Scientist: The target is the NAD binding domain of 6-phosphogluconate dehydrogenase from Lentzea: MSHDVIVIGLGDLGGAAAHRLAARGLRVLGLDSRSQAELPSSDDAFRAGADLRFEETVIDFHVEPSGTGARVLTRSSTHTAPLLVICAGSDARSLLL

The starting minibinder is: DPARENKRRLARIILDVVREPARSFGLKLRIFHRRITVQVPDPAKADIPGALEPIVYSVFRLVFEDKEGRESIVDVFMVDN

Backbone model:
């Protein structure tokens, strides 16, 4: 299954971004380490068809060697998409190193 | 290249979509752009150990600031080869 965009962080800004992207028909993968109950701002994105993965902690990300997109590593999986949106606040800064 | 143009179109949509919440939440928005070069294994020279090629990508950093001065950051990564 392919995604057009990965949104890291599903708080107020990330949830709104994921919602608006999914409403435009993009295949959205949303990732957050918190539970669904902790992230009410993501509810509209879920209803719009975004693929939301709660309790899935992002460890790292990097540019694909082929140059076609970004690769996001979580504790459980690896995901790729041509575009990446990071909405994790101060956590986003530490991921950028 | 149709794949590259499609990626650029998606990036424009994403940037527009991320800007819209700033208005709804009453946030000030500042946008910064930087380009990052990384060295990655060269697929055309897979049989040569240690062969590398540069990949350039753009990072757009959107800084949202509320009325109390607190900042929230959204980074958008786009590989544009």
């Amino acid at each position: 299954m392919s995604h057009d965009v990965i949104v890291i962080g599903l708080g107020d800004l990330g949830g709104a971004a994921a919602h608006r992207l999914a409403a435009r028909g993009l295949r959205v993968l949303g990732l957050d380490s918190r539970s669904q109950a902790e992230l009410p701002s993501s509810d509209d994105a879920f209803r719009a068809g975004a693929d939301l993965r709660f309790e899935e902690t992002v460890i790292d990300f990097h540019v694909e060697p082929s140059g076609t997109g970004a690769r996001v590593l979580t504790r459980s999986s690896t995901h790729t998409a041509p575009l990446l949106v990071i909405c994790a606040g101060s956590d986003a800064r530490s991921l950028l190193l | 290249d149709p794949a590259r143009e499609n990626k650029r179109r998606l990036a424009r949509i994403i940037l527009d979509v991320v800007r819209e919440p700033a208005r709804s939440f009453g946030l000030k928005l500042r946008i910064f752009h930087r380009r990052i070069t990384v060295q990655v294994p060269d697929p055309a020279k897979a049989d040569i150990p240690g062969a590398l090629e540069p990949i350039v990508y753009s990072v757009f950093r959107l800084v949202f600031e509320d009325k109390e001065g607190r900042e929230s950051i959204v980074d958008v990564f786009m590989v544009d080869n």

All structures and binding changes here are computed predictions, not laboratory measurements.

The first mutant is D75Y, in the binder's third strand. What does it do?

Colleague: The starting design, our reference until something beats it, has no reliable placement on the target, so Asp75 has no assignable partners. Computed binding stays about level, and the mutant cannot be placed reliably either.

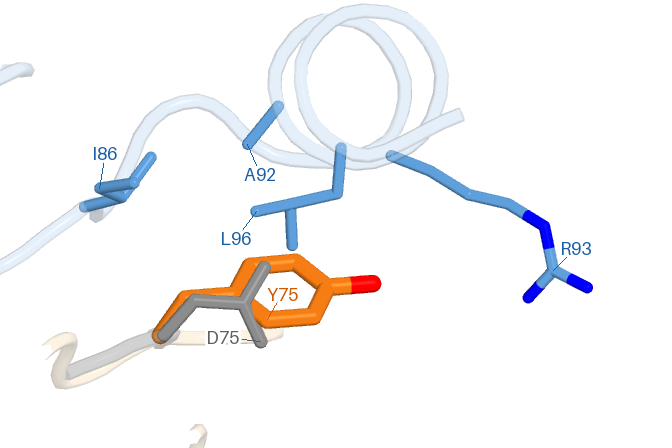
D75Y is shown with target Ile86, Ala92, Arg93 and Leu96, with the old side chain gray, the new one orange and target residues blue. Here and below, any dashes link polar atoms that lie close in one sampled model; the text goes by what most predictions agree on, which may be fewer bonds.

Scientist: What about N81L, at the binder's C-terminal tip?

Colleague: The contacts of Asn81 are likewise unknown. Computed binding hardly moves. The leucine grazes target Gly67, probably burying too little surface to matter.

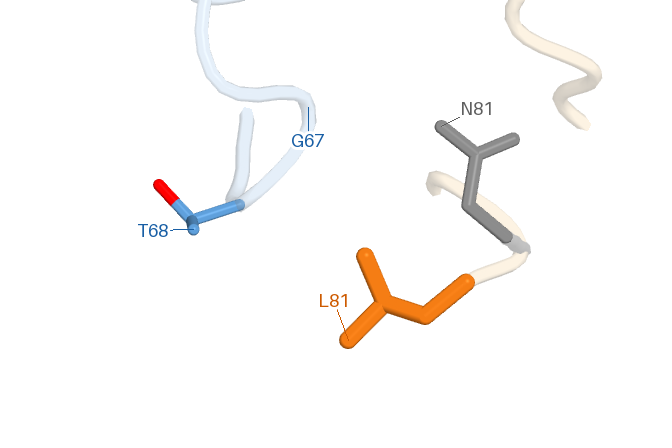
N81L is shown beside target Gly67 and Thr68.

Scientist: F25Y adds a hydroxyl to a ring in the binder's first helix. Does that register?

Colleague: Phe25 has no defined partner in the reference, and computed binding is essentially unchanged. The tyrosine rests against target Leu13, a nonpolar contact that either ring could presumably make.

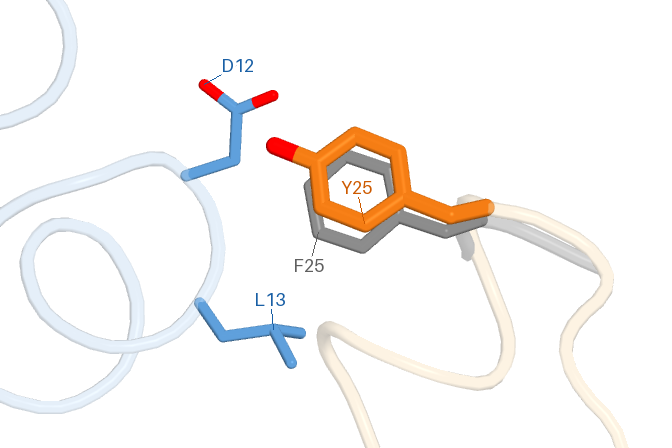
F25Y appears with target Asp12 and Leu13.

Scientist: And V74I, a slightly longer side chain in the binder's third strand?

Colleague: What Val74 touches is uncertain. Computed binding holds steady, and the extra carbon leaves the binder's placement unresolved.

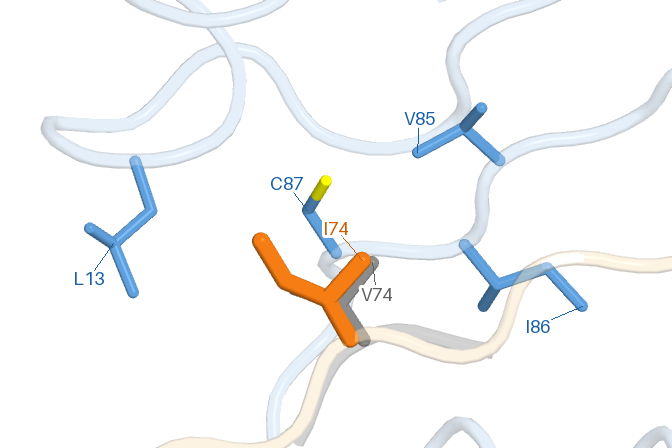
V74I is drawn with target Leu13, Val85, Ile86 and Cys87.

Scientist: Further along that strand, V79T keeps the shape but adds polarity. What happens?

Colleague: Val79 cannot be assigned contacts either. There is no real shift in computed binding, and no dependable picture of where the threonine sits.

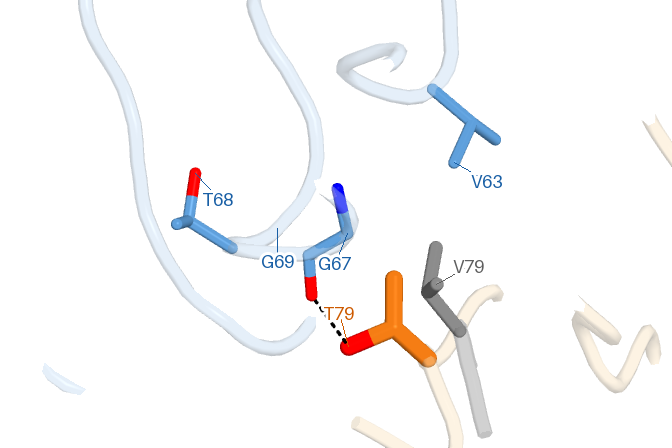
V79T is shown with target Val63, Gly67, Thr68 and Gly69.

Scientist: How does I55A, in the binder's second strand, compare?

Colleague: The partners of Ile55 are undetermined, and computed binding comes out much the same. The binder still has no settled position, so there may be little packing for a smaller side chain to lose.

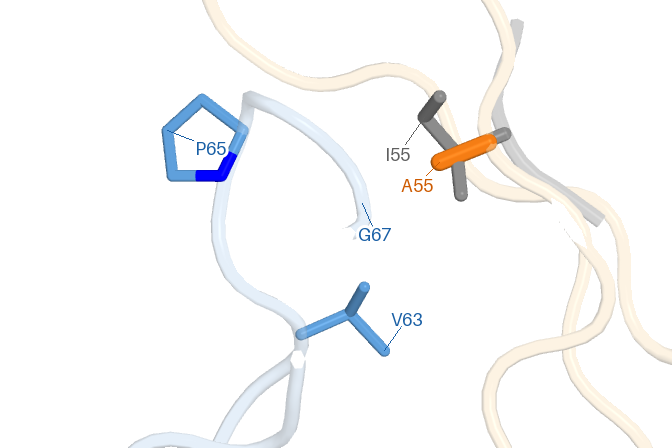
I55A appears alongside target Val63, Pro65 and Gly67.

Scientist: V40H puts a polar ring in the binder's first strand. What follows?

Colleague: Val40 has no trustworthy contacts to compare against. Computed binding is flat, and how this mutant meets the target remains unclear.

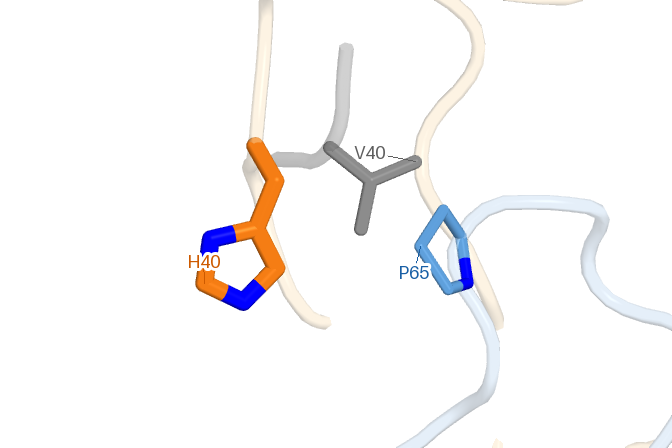
V40H is drawn with target Pro65.

Scientist: What does R61P do in the binder's second strand?

Colleague: Arg61 has no established partner. Computed binding goes down. Neither version docks convincingly, so contacts cannot explain it. Proline lacks a backbone amide hydrogen and restricts backbone angles, which may disturb the binder's own sheet.

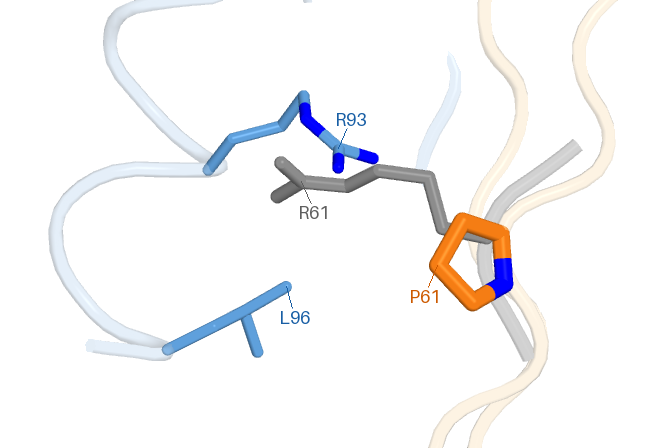
R61P is shown with target Arg93 and Leu96.

Scientist: Back in the binder's first helix, how does A11V fare?

Colleague: The surroundings of Ala11 on the target are unknown. Computed binding stays where it was. The valine just brushes target Leu83, apparently too lightly to anchor anything.

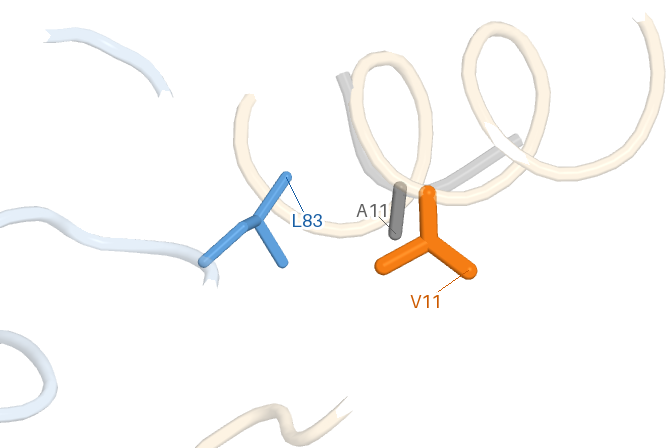
A11V appears beside target Leu83.

Scientist: Y57I trades a ring for a branched side chain in the binder's second strand. Any effect?

Colleague: Tyr57 cannot be located against the target in this reference. Computed binding is about the same, and the isoleucine's position is equally doubtful.

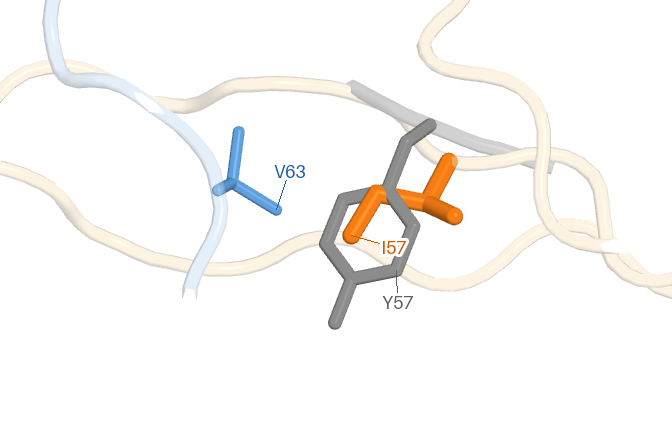
Y57I is drawn with target Val63.

Scientist: And L10I, which moves a side-chain branch in the binder's first helix?

Colleague: Leu10 has no clear contacts so far. The replacement makes little difference to computed binding and yields no reliable arrangement. The starting design is still the reference.

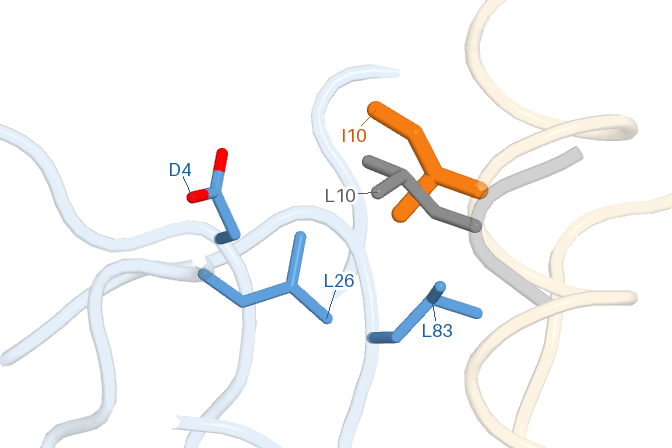
L10I is shown with target Asp4, Leu26 and Leu83.

Scientist: E53R reverses a charge in the binder's second strand. What comes of it?

Colleague: Glu53 has no identifiable partner. Computed binding goes up sharply, and this mutant becomes the reference. The binder now has a defined position, with Arg53 hydrogen bonding to the backbone of target Pro65. Arginine can donate hydrogen bonds to a loop's exposed carbonyl oxygens, which a charged glutamate cannot, so it plausibly fastens the binder to this loop.

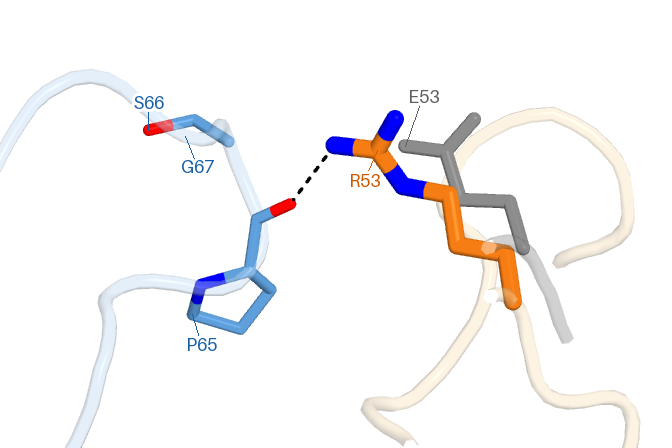
E53R appears with target Pro65, Ser66 and Gly67.

Scientist: With Arg53 carried forward, what does K7Y do in the binder's first helix?

Colleague: Lys7 hydrogen bonds to the backbone of target Gly67, in that same loop. With tyrosine, computed binding goes down. The ring lies against target Pro82, while binder Pro21 gains contact with target Ala16 and binder Val76 with target Val85. The added packing seems not to repay the lost hydrogen bond, and Lys7 stays.

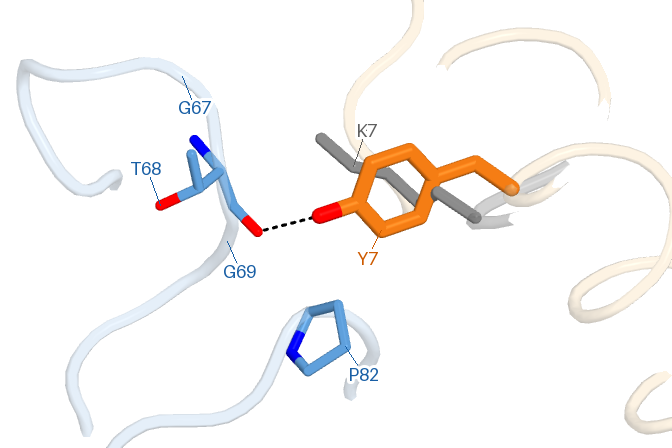
K7Y is drawn with target Gly67, Thr68, Gly69 and Pro82.

Scientist: Y57V revisits the binder's second strand. How does it compare?

Colleague: In the reference, Tyr57 presses against target Val63. Computed binding goes up, so Y57V joins the reference. Val57 only skims target Val63, but binder Val40 now settles against that residue. Removing the bulky ring may let the sheet fit closer. Isoleucine is also smaller than tyrosine, yet Y57I made no difference without Arg53, perhaps because trimming helps only once the binder is anchored.

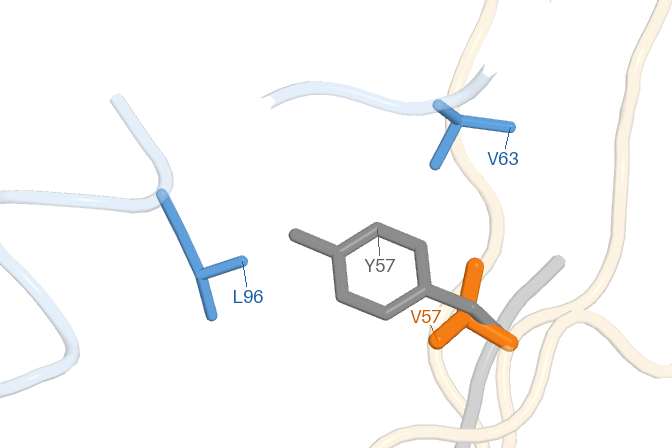
Y57V is shown with target Val63 and Leu96.

Scientist: What about a small helix-friendly residue at binder position 7, K7A?

Colleague: Lys7 still makes its hydrogen bond to the backbone of target Gly67. Computed binding goes down with alanine, which manages only a faint contact with target Leu83. As with tyrosine, losing the link to the loop is the likely cost.

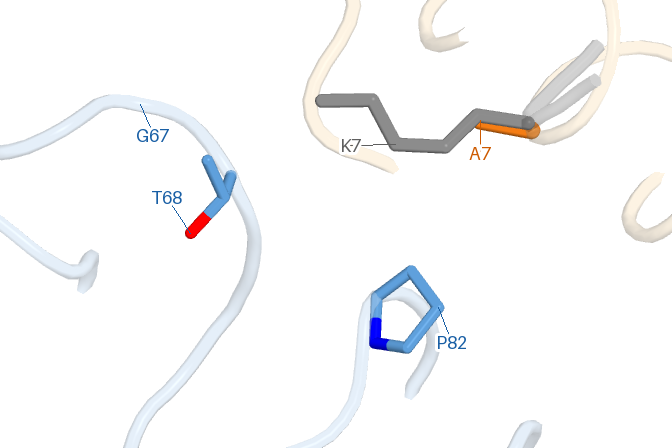
K7A appears with target Gly67, Thr68 and Pro82.

Scientist: And K7G, removing that side chain altogether?

Colleague: The starting point is the same lysine bond to target Gly67. This time computed binding goes down steeply. Gly7 keeps no consistent contact with the target, and the binder sits differently. Beyond losing the hydrogen bond, flexible glycine may loosen the helix, which would explain the larger drop. The reference keeps its lysine.

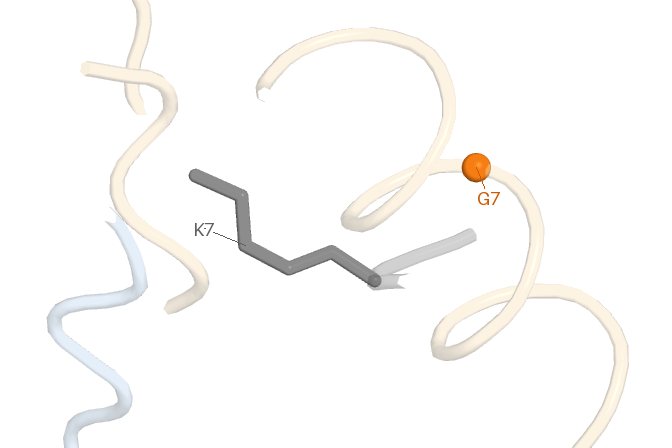
K7G is shown with the old binder laid onto the new pose, with no target residue close enough to draw.

Scientist: P21V lies further along the same helix. What is the result?

Colleague: Pro21 makes only glancing contact with target Arg20. Computed binding goes up by a wide margin, making this the new reference. Val21 nestles against target Ala16, and other contacts appear along the helix: binder Ile13 with target Leu26, binder Ile14 with target Val85, and binder Val17 with target Ala17. Binder Val74 loses its contact with target Leu13. Proline interrupts helical hydrogen bonding, so replacing it probably lets the whole nonpolar face seat better.

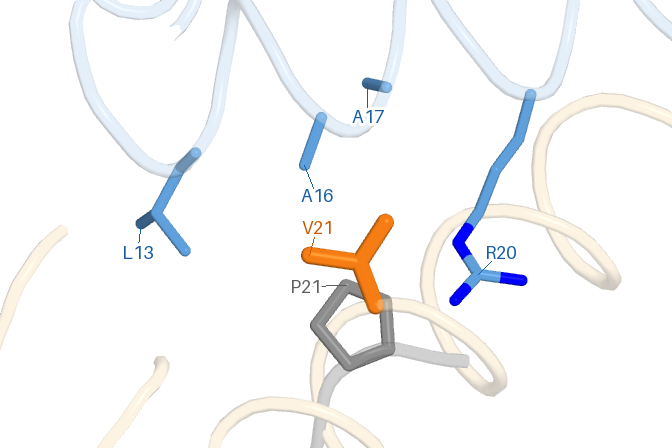
P21V is drawn with target Leu13, Ala16, Ala17 and Arg20.

Scientist: How does L27M, in the binder loop after that helix, fare?

Colleague: Leu27 only just reaches target Leu13. Computed binding is practically unchanged, so the leucine stays. Methionine makes the same marginal contact, and binder Ile55 loses its packing against target Pro65. Position 27 seems too peripheral for so mild a replacement to count.

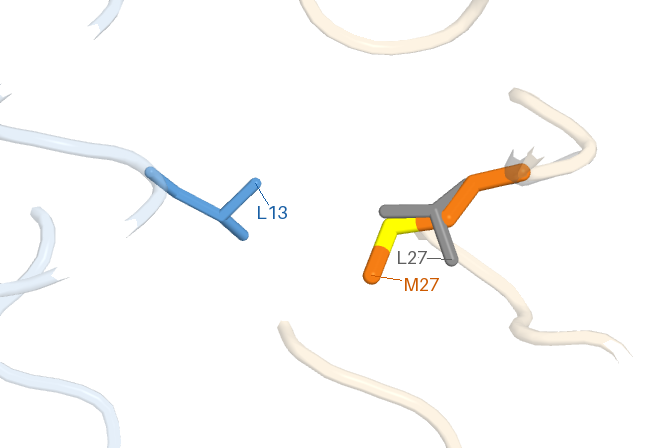
L27M appears beside target Leu13.

Scientist: What does I14Y do in the middle of the binder's first helix?

Colleague: Ile14 sits among target Val5, Leu21, Leu83 and Val85. Computed binding goes down, and the replacement is dropped. Tyrosine keeps those partners except Val5. Binder Leu10 shifts from target Leu83 to Pro82, and binder Val76 picks up target Leu83 and Val85. The long, polar-tipped ring probably fits this aliphatic hollow less well and displaces its neighbors.

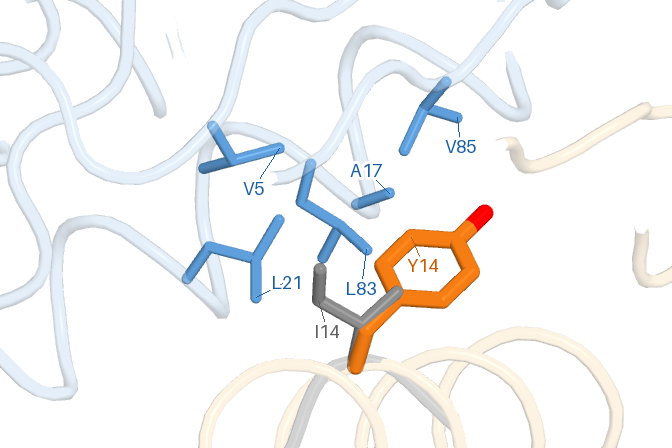
I14Y is shown with target Val5, Ala17, Leu21, Leu83 and Val85.

Scientist: Which design comes out best overall?

Colleague: The one carrying E53R+Y57V+P21V, with a confidently predicted interface and computed binding far above the start. Its sequence is: DPARENKRRLARIILDVVREVARSFGLKLRIFHRRITVQVPDPAKADIPGALRPIVVSVFRLVFEDKEGRESIVDVFMVDN

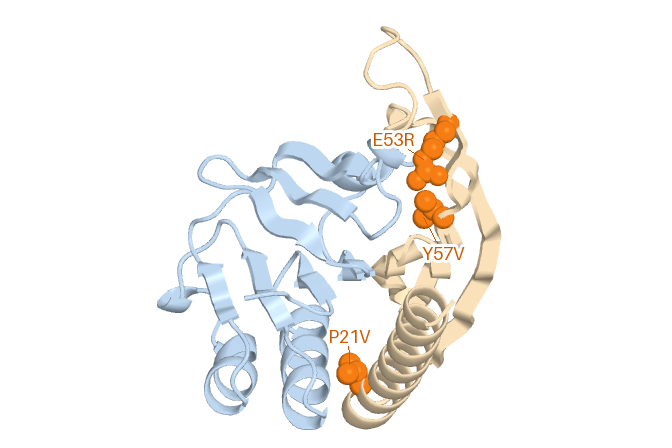
The whole final complex is shown with the target pale blue, the binder pale orange and the side chains that differ from the start as orange spheres.

Scientist: So what does this target want from a binder?

Colleague: The predictions favor long hydrogen bond donors that reach the backbone of the target loop from Pro65 to Thr68. Binder Arg53 engages target Pro65 and Ser66, while binder Lys7 engages target Gly67 and Thr68.

They also favor an uninterrupted helix with a nonpolar face. Binder Leu10, Ile13, Ile14, Val17, Val21 and Phe25 cover a patch that includes target Leu13, Ala16, Leu21, Leu26, Leu83 and Val85, with branched aliphatic residues preferred at binder positions 14 and 21. At the edge, binder Glu20 forms salt bridges with target Arg20 and Arg24.

In the modelled sheet, binder Asp75 and Phe77 pair backbone to backbone with target Ile86 and Leu84, respectively. Compact nonpolar side chains, binder Val38, Val40, Ile55 and Val79, surround target Val63, and valine does better than tyrosine at nearby binder position 57. Many of these roles rest on the predicted structure alone, and neutral replacements in a binder with no settled position say little about what the final interface tolerates.

The predictions argue against glutamate at binder position 53, proline at 21 or 61, tyrosine at 14, and giving up Lys7, above all for glycine.